Q: The target is a TtsA-like glycoside hydrolase family 108 domain-containing protein: MLNIQDRTTEQQARQNRMKANFDKCLSMLLEHEGGYVNSKHDPGGMTNLGITQRTYNDYHGIRLDEQGMRNLTRADVEPIYKDRYWNKCKCHELPSGVDWAVFDWAVNSGTGRAAKALQKAVGAVEDGAIGSKTLALVKDTDSVSIINRMAVYRDQFYRSLSTFEHFGKGWIRRNDETREQALKMV

The starting design is a 69-residue minibinder: FKNLNPAEEDALEAFINLSRELYKIFGDVGVSVEEVEKILAEAHEKNLTDEEIIKALQEYLLSLIKKSQ

A model of the two together, with the target as the first chain:
Amino acid sequence: MLNIQDRTTEQQARQNRMKANFDKCLSMLLEHEGGYVNSKHDPGGMTNLGITQRTYNDYHGIRLDEQGMRNLTRADVEPIYKDRYWNKCKCHELPSGVDWAVFDWAVNSGTGRAAKALQKAVGAVEDGAIGSKTLALVKDTDSVSIINRMAVYRDQFYRSLSTFEHFGKGWIRRNDETREQALKMV
Amino acid sequence: FKNLNPAEEDALEAFINLSRELYKIFGDVGVSVEEVEKILAEAHEKNLTDEEIIKALQEYLLSLIKKSQ
Repeated sequence: MLNIQDRTTEQQARQNRMKANFDKCLSMLLEHEGGYVNSKHDPGGMTNLGITQRTYNDYHGIRLDEQGMRNLTRADVEPIYKDRYWNKCKCHELPSGVDWAVFDWAVNSGTGRAAKALQKAVGAVEDGAIGSKTLALVKDTDSVSIINRMAVYRDQFYRSLSTFEHFGKGWIRRNDETREQALKMV
Repeated sequence: FKNLNPAEEDALEAFINLSRELYKIFGDVGVSVEEVEKILAEAHEKNLTDEEIIKALQEYLLSLIKKSQ
């Protein structure tokens, strides 16, 4: 039946777009992440490609040693970013651009914080649980408006931090970049 | 860092990322894992919100910056 085949083709096109957006967003995110760093005073431990040893070990249920952390590749970190951040915030169900705004902040400052900000932007209950009610409101709200509101909330968050005077320039620049990138994806 | 609730996980994630930015600017100011654990344990006991935990961790980080100057 032509309509059944059309729905199957549309389903595949949607799946391809969802995969392509994650890959694009991860590429943009990794442009800002550095290589291997071992600070003995970092509570997360060693970091590579933006993934801390703590995050890696929690995700895999193992204890990755220094050599393993040094040798992490994009392929190694991709499932972690996808599962722990992208899918946890339901970015695969968000409009293009909104997905990037949520993903970038979730990685930077926590998935719960990014989720609550999305909920605030669309007038949902701010419980950090992106369910069907939140997603329906996202669908009914203009994506440009969501992206701009998210950027305002992220700016307010950084300005509320007591260390803002020391780090704020970089934080605001990253937020502005994320907003511009997200708007281009709409 | 075991058995953190969602607010504590968010706050710790933000703190770790912000600490790395501090390291880039000021170098190692001596963040103590034990002190962070103490702050999180107190936050858990008091059932602090994400924002309250962030504030506590930020004041700790600011105190280290002031000592390093």

How does it sit on the target?

A: The binder's first helix supplies most of the interface, reaching from the target's Arg54 and Pro43 across Asn108 to Phe167 and Trp171. Its third helix meets target Arg113 and the loop around Thr163. All structures here are computed, and the effects on binding are predicted from them rather than measured.

Q: Were the binder to carry R20Q, how would it fare relative to the start?

A: Likely on par, so the start stays the best design so far. Binder Arg20, in the first helix, rests against target Thr47, and glutamine hydrogen-bonds to that same residue. One contact seems to stand in for the other.

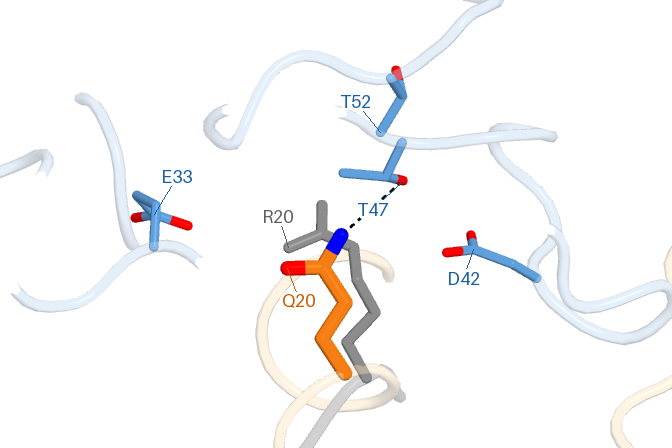
R20Q near target Glu33, Asp42, Thr47 and Thr52, with the old side chain gray, the new one orange and target residues blue. These views use one predicted model apiece and draw its polar contacts as dashes; the discussion ignores those that don't recur across predictions.

Q: Does Q58I improve binding?

A: No, predicted binding declines. Gln58, in the binder's third helix, hydrogen-bonds to the backbone of target Ser162 and Thr163 and to the Thr163 side chain. Isoleucine still touches target Leu161 and Thr163, but its hydrocarbon side chain cannot make those bonds, which probably explains the loss.

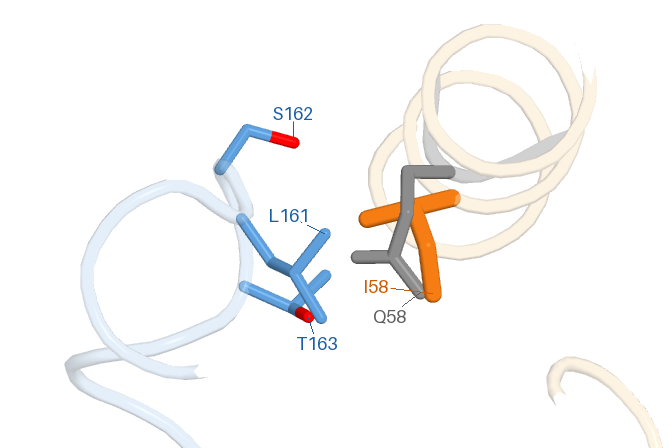
Q58I beside target Leu161, Ser162 and Thr163.

Q: Is the F1M variant an improvement?

A: No, it is predicted to be on par, and is not kept. Phe1, in the binder's opening loop, lies against target Pro43 and Arg54. Methionine keeps the proline contact and bonds to Arg54 through its backbone, so either residue appears to serve.

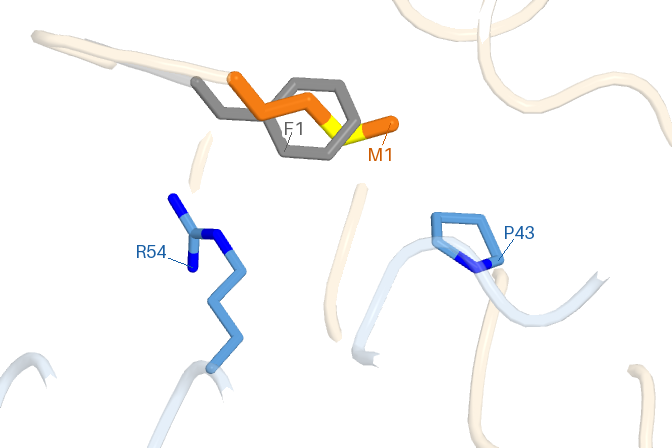
F1M with target Pro43 and Arg54.

Q: F15V and the best design so far bind about equally: true or false?

A: True, in the predictions, so Phe15 stays. This first-helix ring touches target Pro43, whereas valine has no lasting contact. Binder Glu21 meanwhile picks up target Phe167 and Trp171, so the lost contact may be either minor or offset.

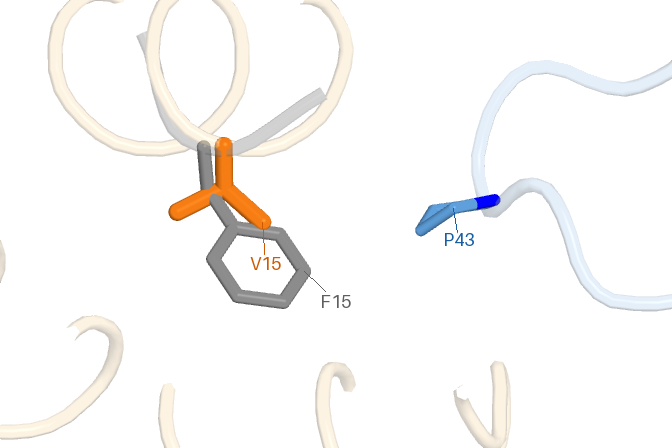
F15V with target Pro43.

Q: What is the call on I25K: keep, cut or indifferent?

A: Keep; predicted binding improves greatly, making this the best design so far. Ile25, late in the binder's first helix, leans on target Phe167. Lysine preserves that contact and adds a hydrogen bond to the backbone of target His166. It plausibly suits the spot because its carbon chain can lie along the ring while its amine reaches a carbonyl. Binder Glu21 also gains contacts with target Phe167 and Trp171, and binder Asp10 bonds to the backbone of target Thr111.

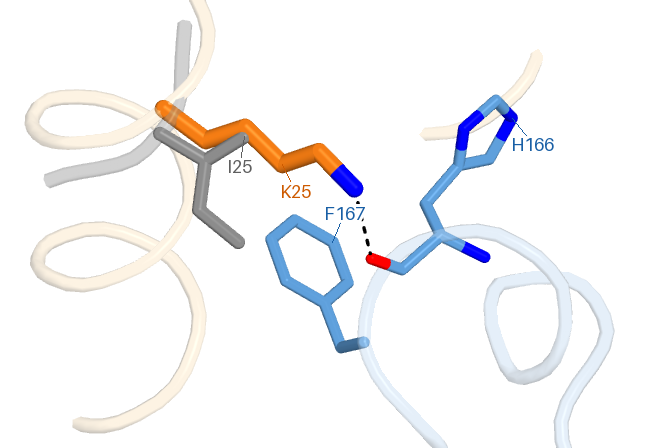
I25K beside target His166 and Phe167.

Q: With I25K carried forward, is E59D an upgrade?

A: No, more of a sidegrade as modelled, and it is left out. Glu59, in the binder's third helix, only grazes target Ser162. The shorter aspartate hydrogen-bonds to it, but other contacts slip, including binder Asp28 against target His41. An added bond need not bring a net gain.

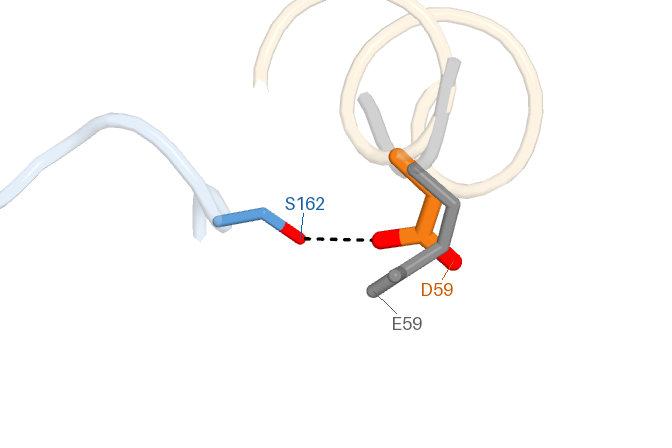
E59D with target Ser162.

Q: How would the binder fare with N17L?

A: Likely far worse than the best design so far. Asn17, midway along the binder's first helix, hydrogen-bonds to the backbone of target Val107 and Asn108. Leucine is similar in size and still touches Asn108, but presumably leaves those backbone groups covered and without a polar partner.

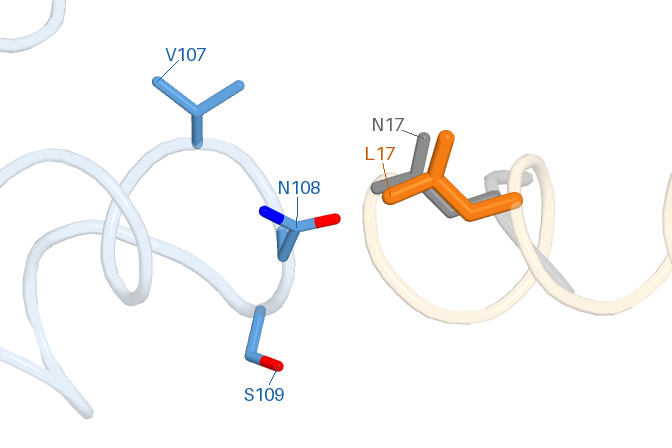
N17L beside target Val107, Asn108 and Ser109.

Q: Does the F26V version bind better than the best design so far?

A: No, computed binding declines. Phe26, in the binder's first helix, nestles against both His166 and Phe167 of the target. Valine reaches only Phe167, suggesting that it takes a large, flat side chain to span the pair.

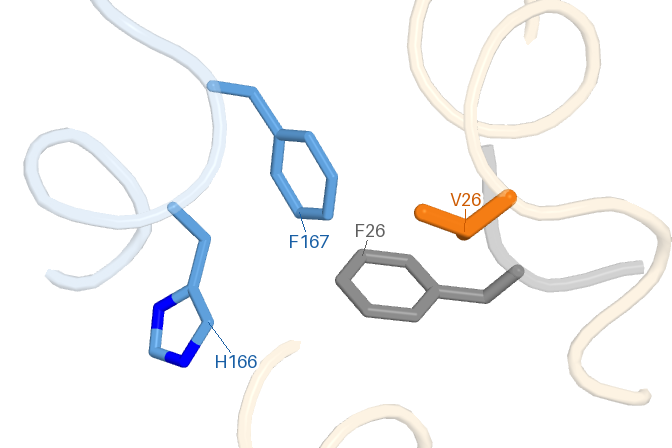
F26V with target His166 and Phe167.

Q: Is R20K an improvement?

A: No, it is a predicted step backward. In the best design so far, binder Arg20 touches target Asp42 and Thr47. Lysine keeps only Thr47, and binder Glu21 loses its bond to target Trp171. Positive charge alone is apparently not what counts, since neutral glutamine is tolerated in the starting design. The shape and hydrogen bonding of the tip may matter more.

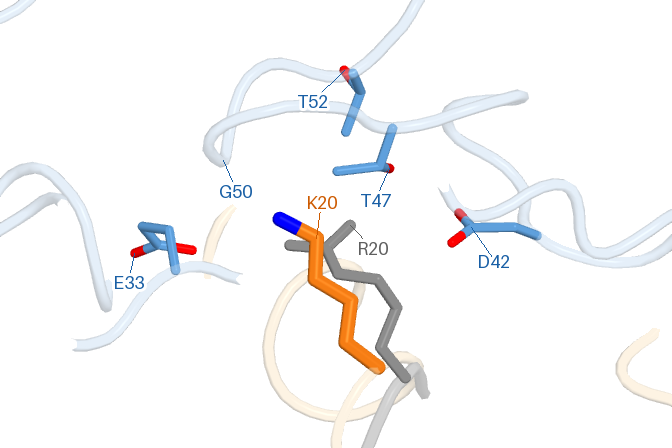
R20K among target Glu33, Asp42, Thr47, Gly50 and Thr52.

Q: True or false: F26I binds about as well as the best design so far?

A: False; it is expected to bind worse. Where binder Phe26 meets target His166 and Phe167, isoleucine holds no stable contact. As with valine, a branched hydrophobic side chain seems a poor substitute for the ring.

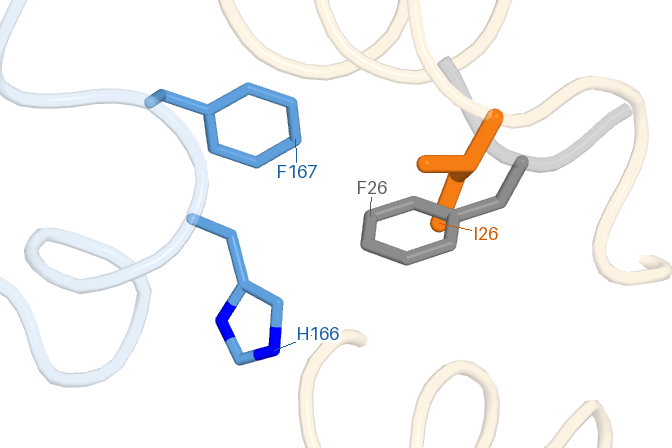
F26I with target His166 and Phe167.

Q: Keep, cut or indifferent on D50Q?

A: Cut; modelled binding worsens. Asp50, in the binder's third helix, forms a salt bridge with target Arg113. Neutral glutamine merely brushes Arg113 and target Ser109, and binder Asp10 loses part of its hold on the neighbouring target backbone. The missing charge pair is the likely cause.

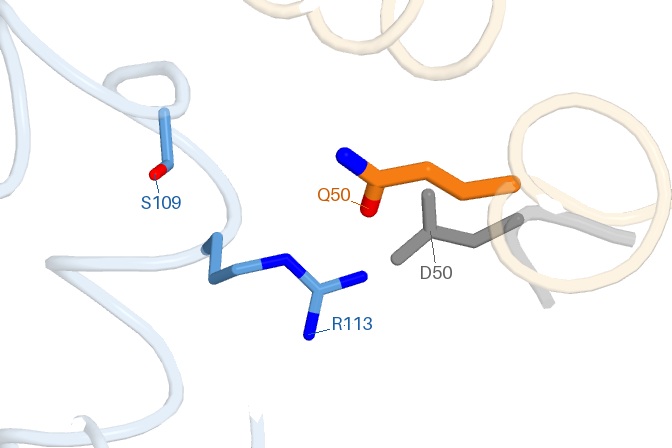
D50Q near target Ser109 and Arg113.

Q: Is K25E an upgrade?

A: No, a predicted downgrade. Binder Lys25 bonds to the backbone of target His166 and lies along Phe167, while glutamate loses the bond and hardly reaches the ring. Like isoleucine, a carboxylate cannot donate a hydrogen bond to a carbonyl, which supports the idea that this position benefits from a donor.

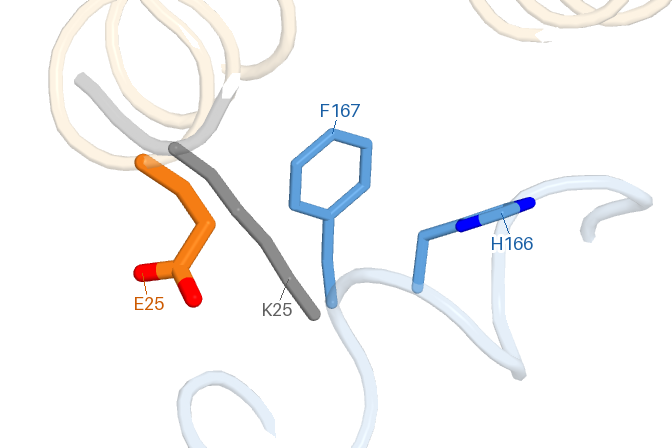
K25E beside target His166 and Phe167.

Q: If the binder carried S19M, how would it compare?

A: Likely worse than the best design so far. Ser19, in the binder's first helix, sits at the edge of contact with target Asp42 and Pro43, and methionine presses against both. The contacts do not explain the decline, but filling this space is not rewarded.

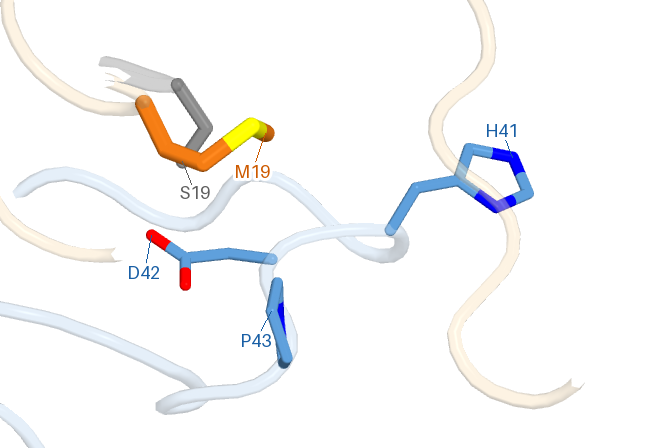
S19M near target His41, Asp42 and Pro43.

Q: Does binding improve with E9R?

A: No, it is predicted to decline. Glu9, early in the binder's first helix, makes a salt bridge with target Arg54. Arginine finds no settled contact, probably because an attraction has become a repulsion between like charges.

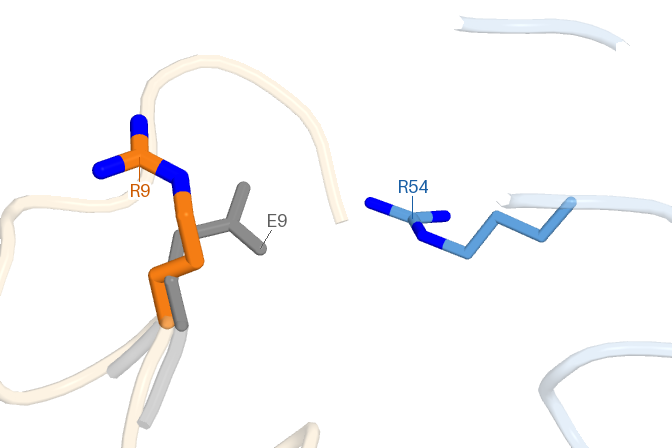
E9R with target Arg54.

Q: Is E9W an improvement over the best design so far?

A: No, the prediction is a large step backward. Tryptophan lies against target Arg54 and Asp58 but gives up the salt bridge of binder Glu9, and binder Asp10 loses contacts along target Thr111 to Arg113. Both replacements point to the value of the negative charge, and the bulky ring may also unsettle its neighbour.

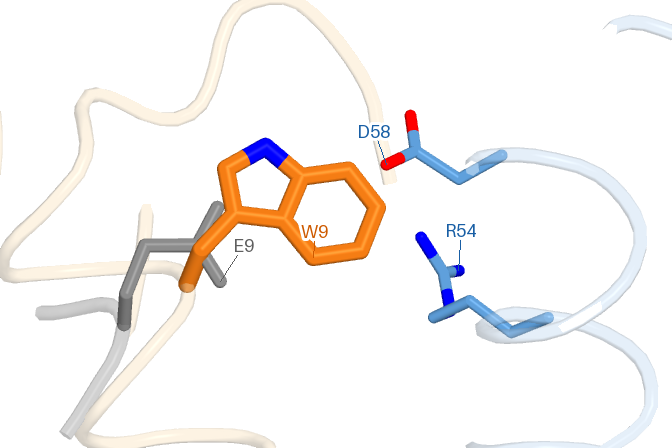
E9W with target Arg54 and Asp58.

Q: The L18T variant and the best design so far bind about equally: true or false?

A: False; it is predicted to bind better and becomes the best design so far. Leu18, in the binder's first helix, sits against target Phe167 and Trp171, and threonine touches the same rings. Elsewhere, binder Asp10 gains a backbone hydrogen bond to target Arg113 and binder Ile65 meets Phe167, while bonds to target Trp171 and His41 disappear. A smaller side chain may let the helices settle differently, but the contacts give no clear reason.

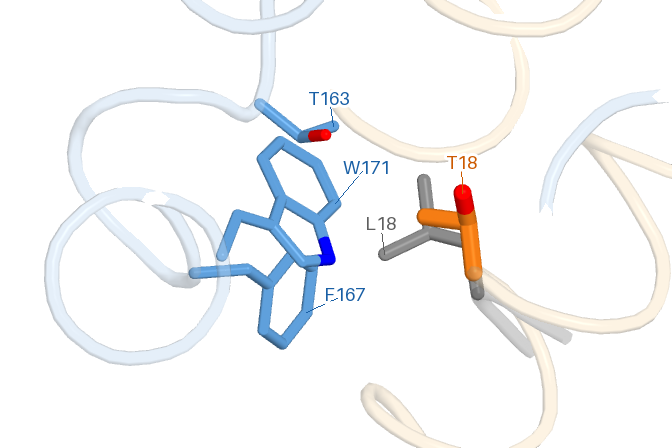
L18T near target Thr163, Phe167 and Trp171.

Q: On top of L18T+I25K, is D50S an upgrade?

A: No, a downgrade in the predictions. Serine replaces the salt bridge between binder Asp50 and target Arg113 with a hydrogen bond, and a new contact between binder Ile54 and target Phe157 does not make up the difference. As with glutamine, polarity without charge seems insufficient.

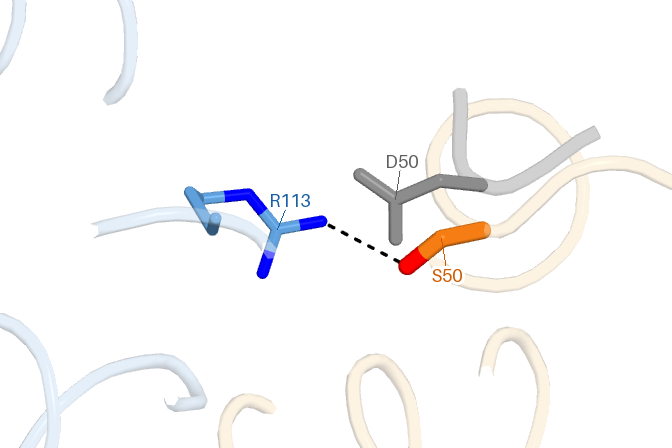
D50S with target Arg113.

Q: Which design is best overall?

A: The one carrying L18T+I25K. It is predicted to bind far better than the start, and its interface is modelled with confidence. Its sequence is: FKNLNPAEEDALEAFINTSRELYKKFGDVGVSVEEVEKILAEAHEKNLTDEEIIKALQEYLLSLIKKSQ

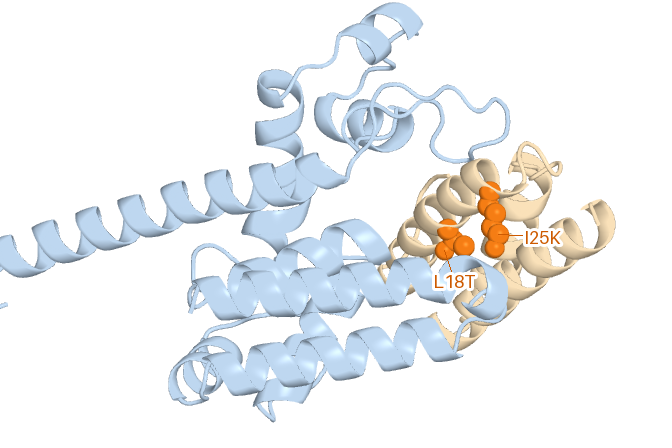
The whole final complex, with the target pale blue, the binder pale orange and the side chains changed by L18T+I25K as orange spheres.

Q: What does this target want from a binder?

A: The predictions favor acidic side chains at binder positions 9 and 50, paired with target Arg54 and Arg113. They also favor side chains that hydrogen-bond to the target's backbone: binder Asn17 to Val107 and Asn108, binder Gln58 to Ser162 and Thr163, and binder Lys25 to His166. Against the target's aromatic patch of His166, Phe167 and Trp171, they prefer a phenylalanine ring at binder position 26 and threonine over leucine at 18.

Binder positions 1, 15 and 59 tolerate the changes tried, and 20 accepts glutamine but does worse with lysine. The predictions argue against removing either salt bridge, trading the backbone-binding amides for hydrophobic side chains, shrinking the ring at 26, or placing glutamate at 25 or methionine at 19.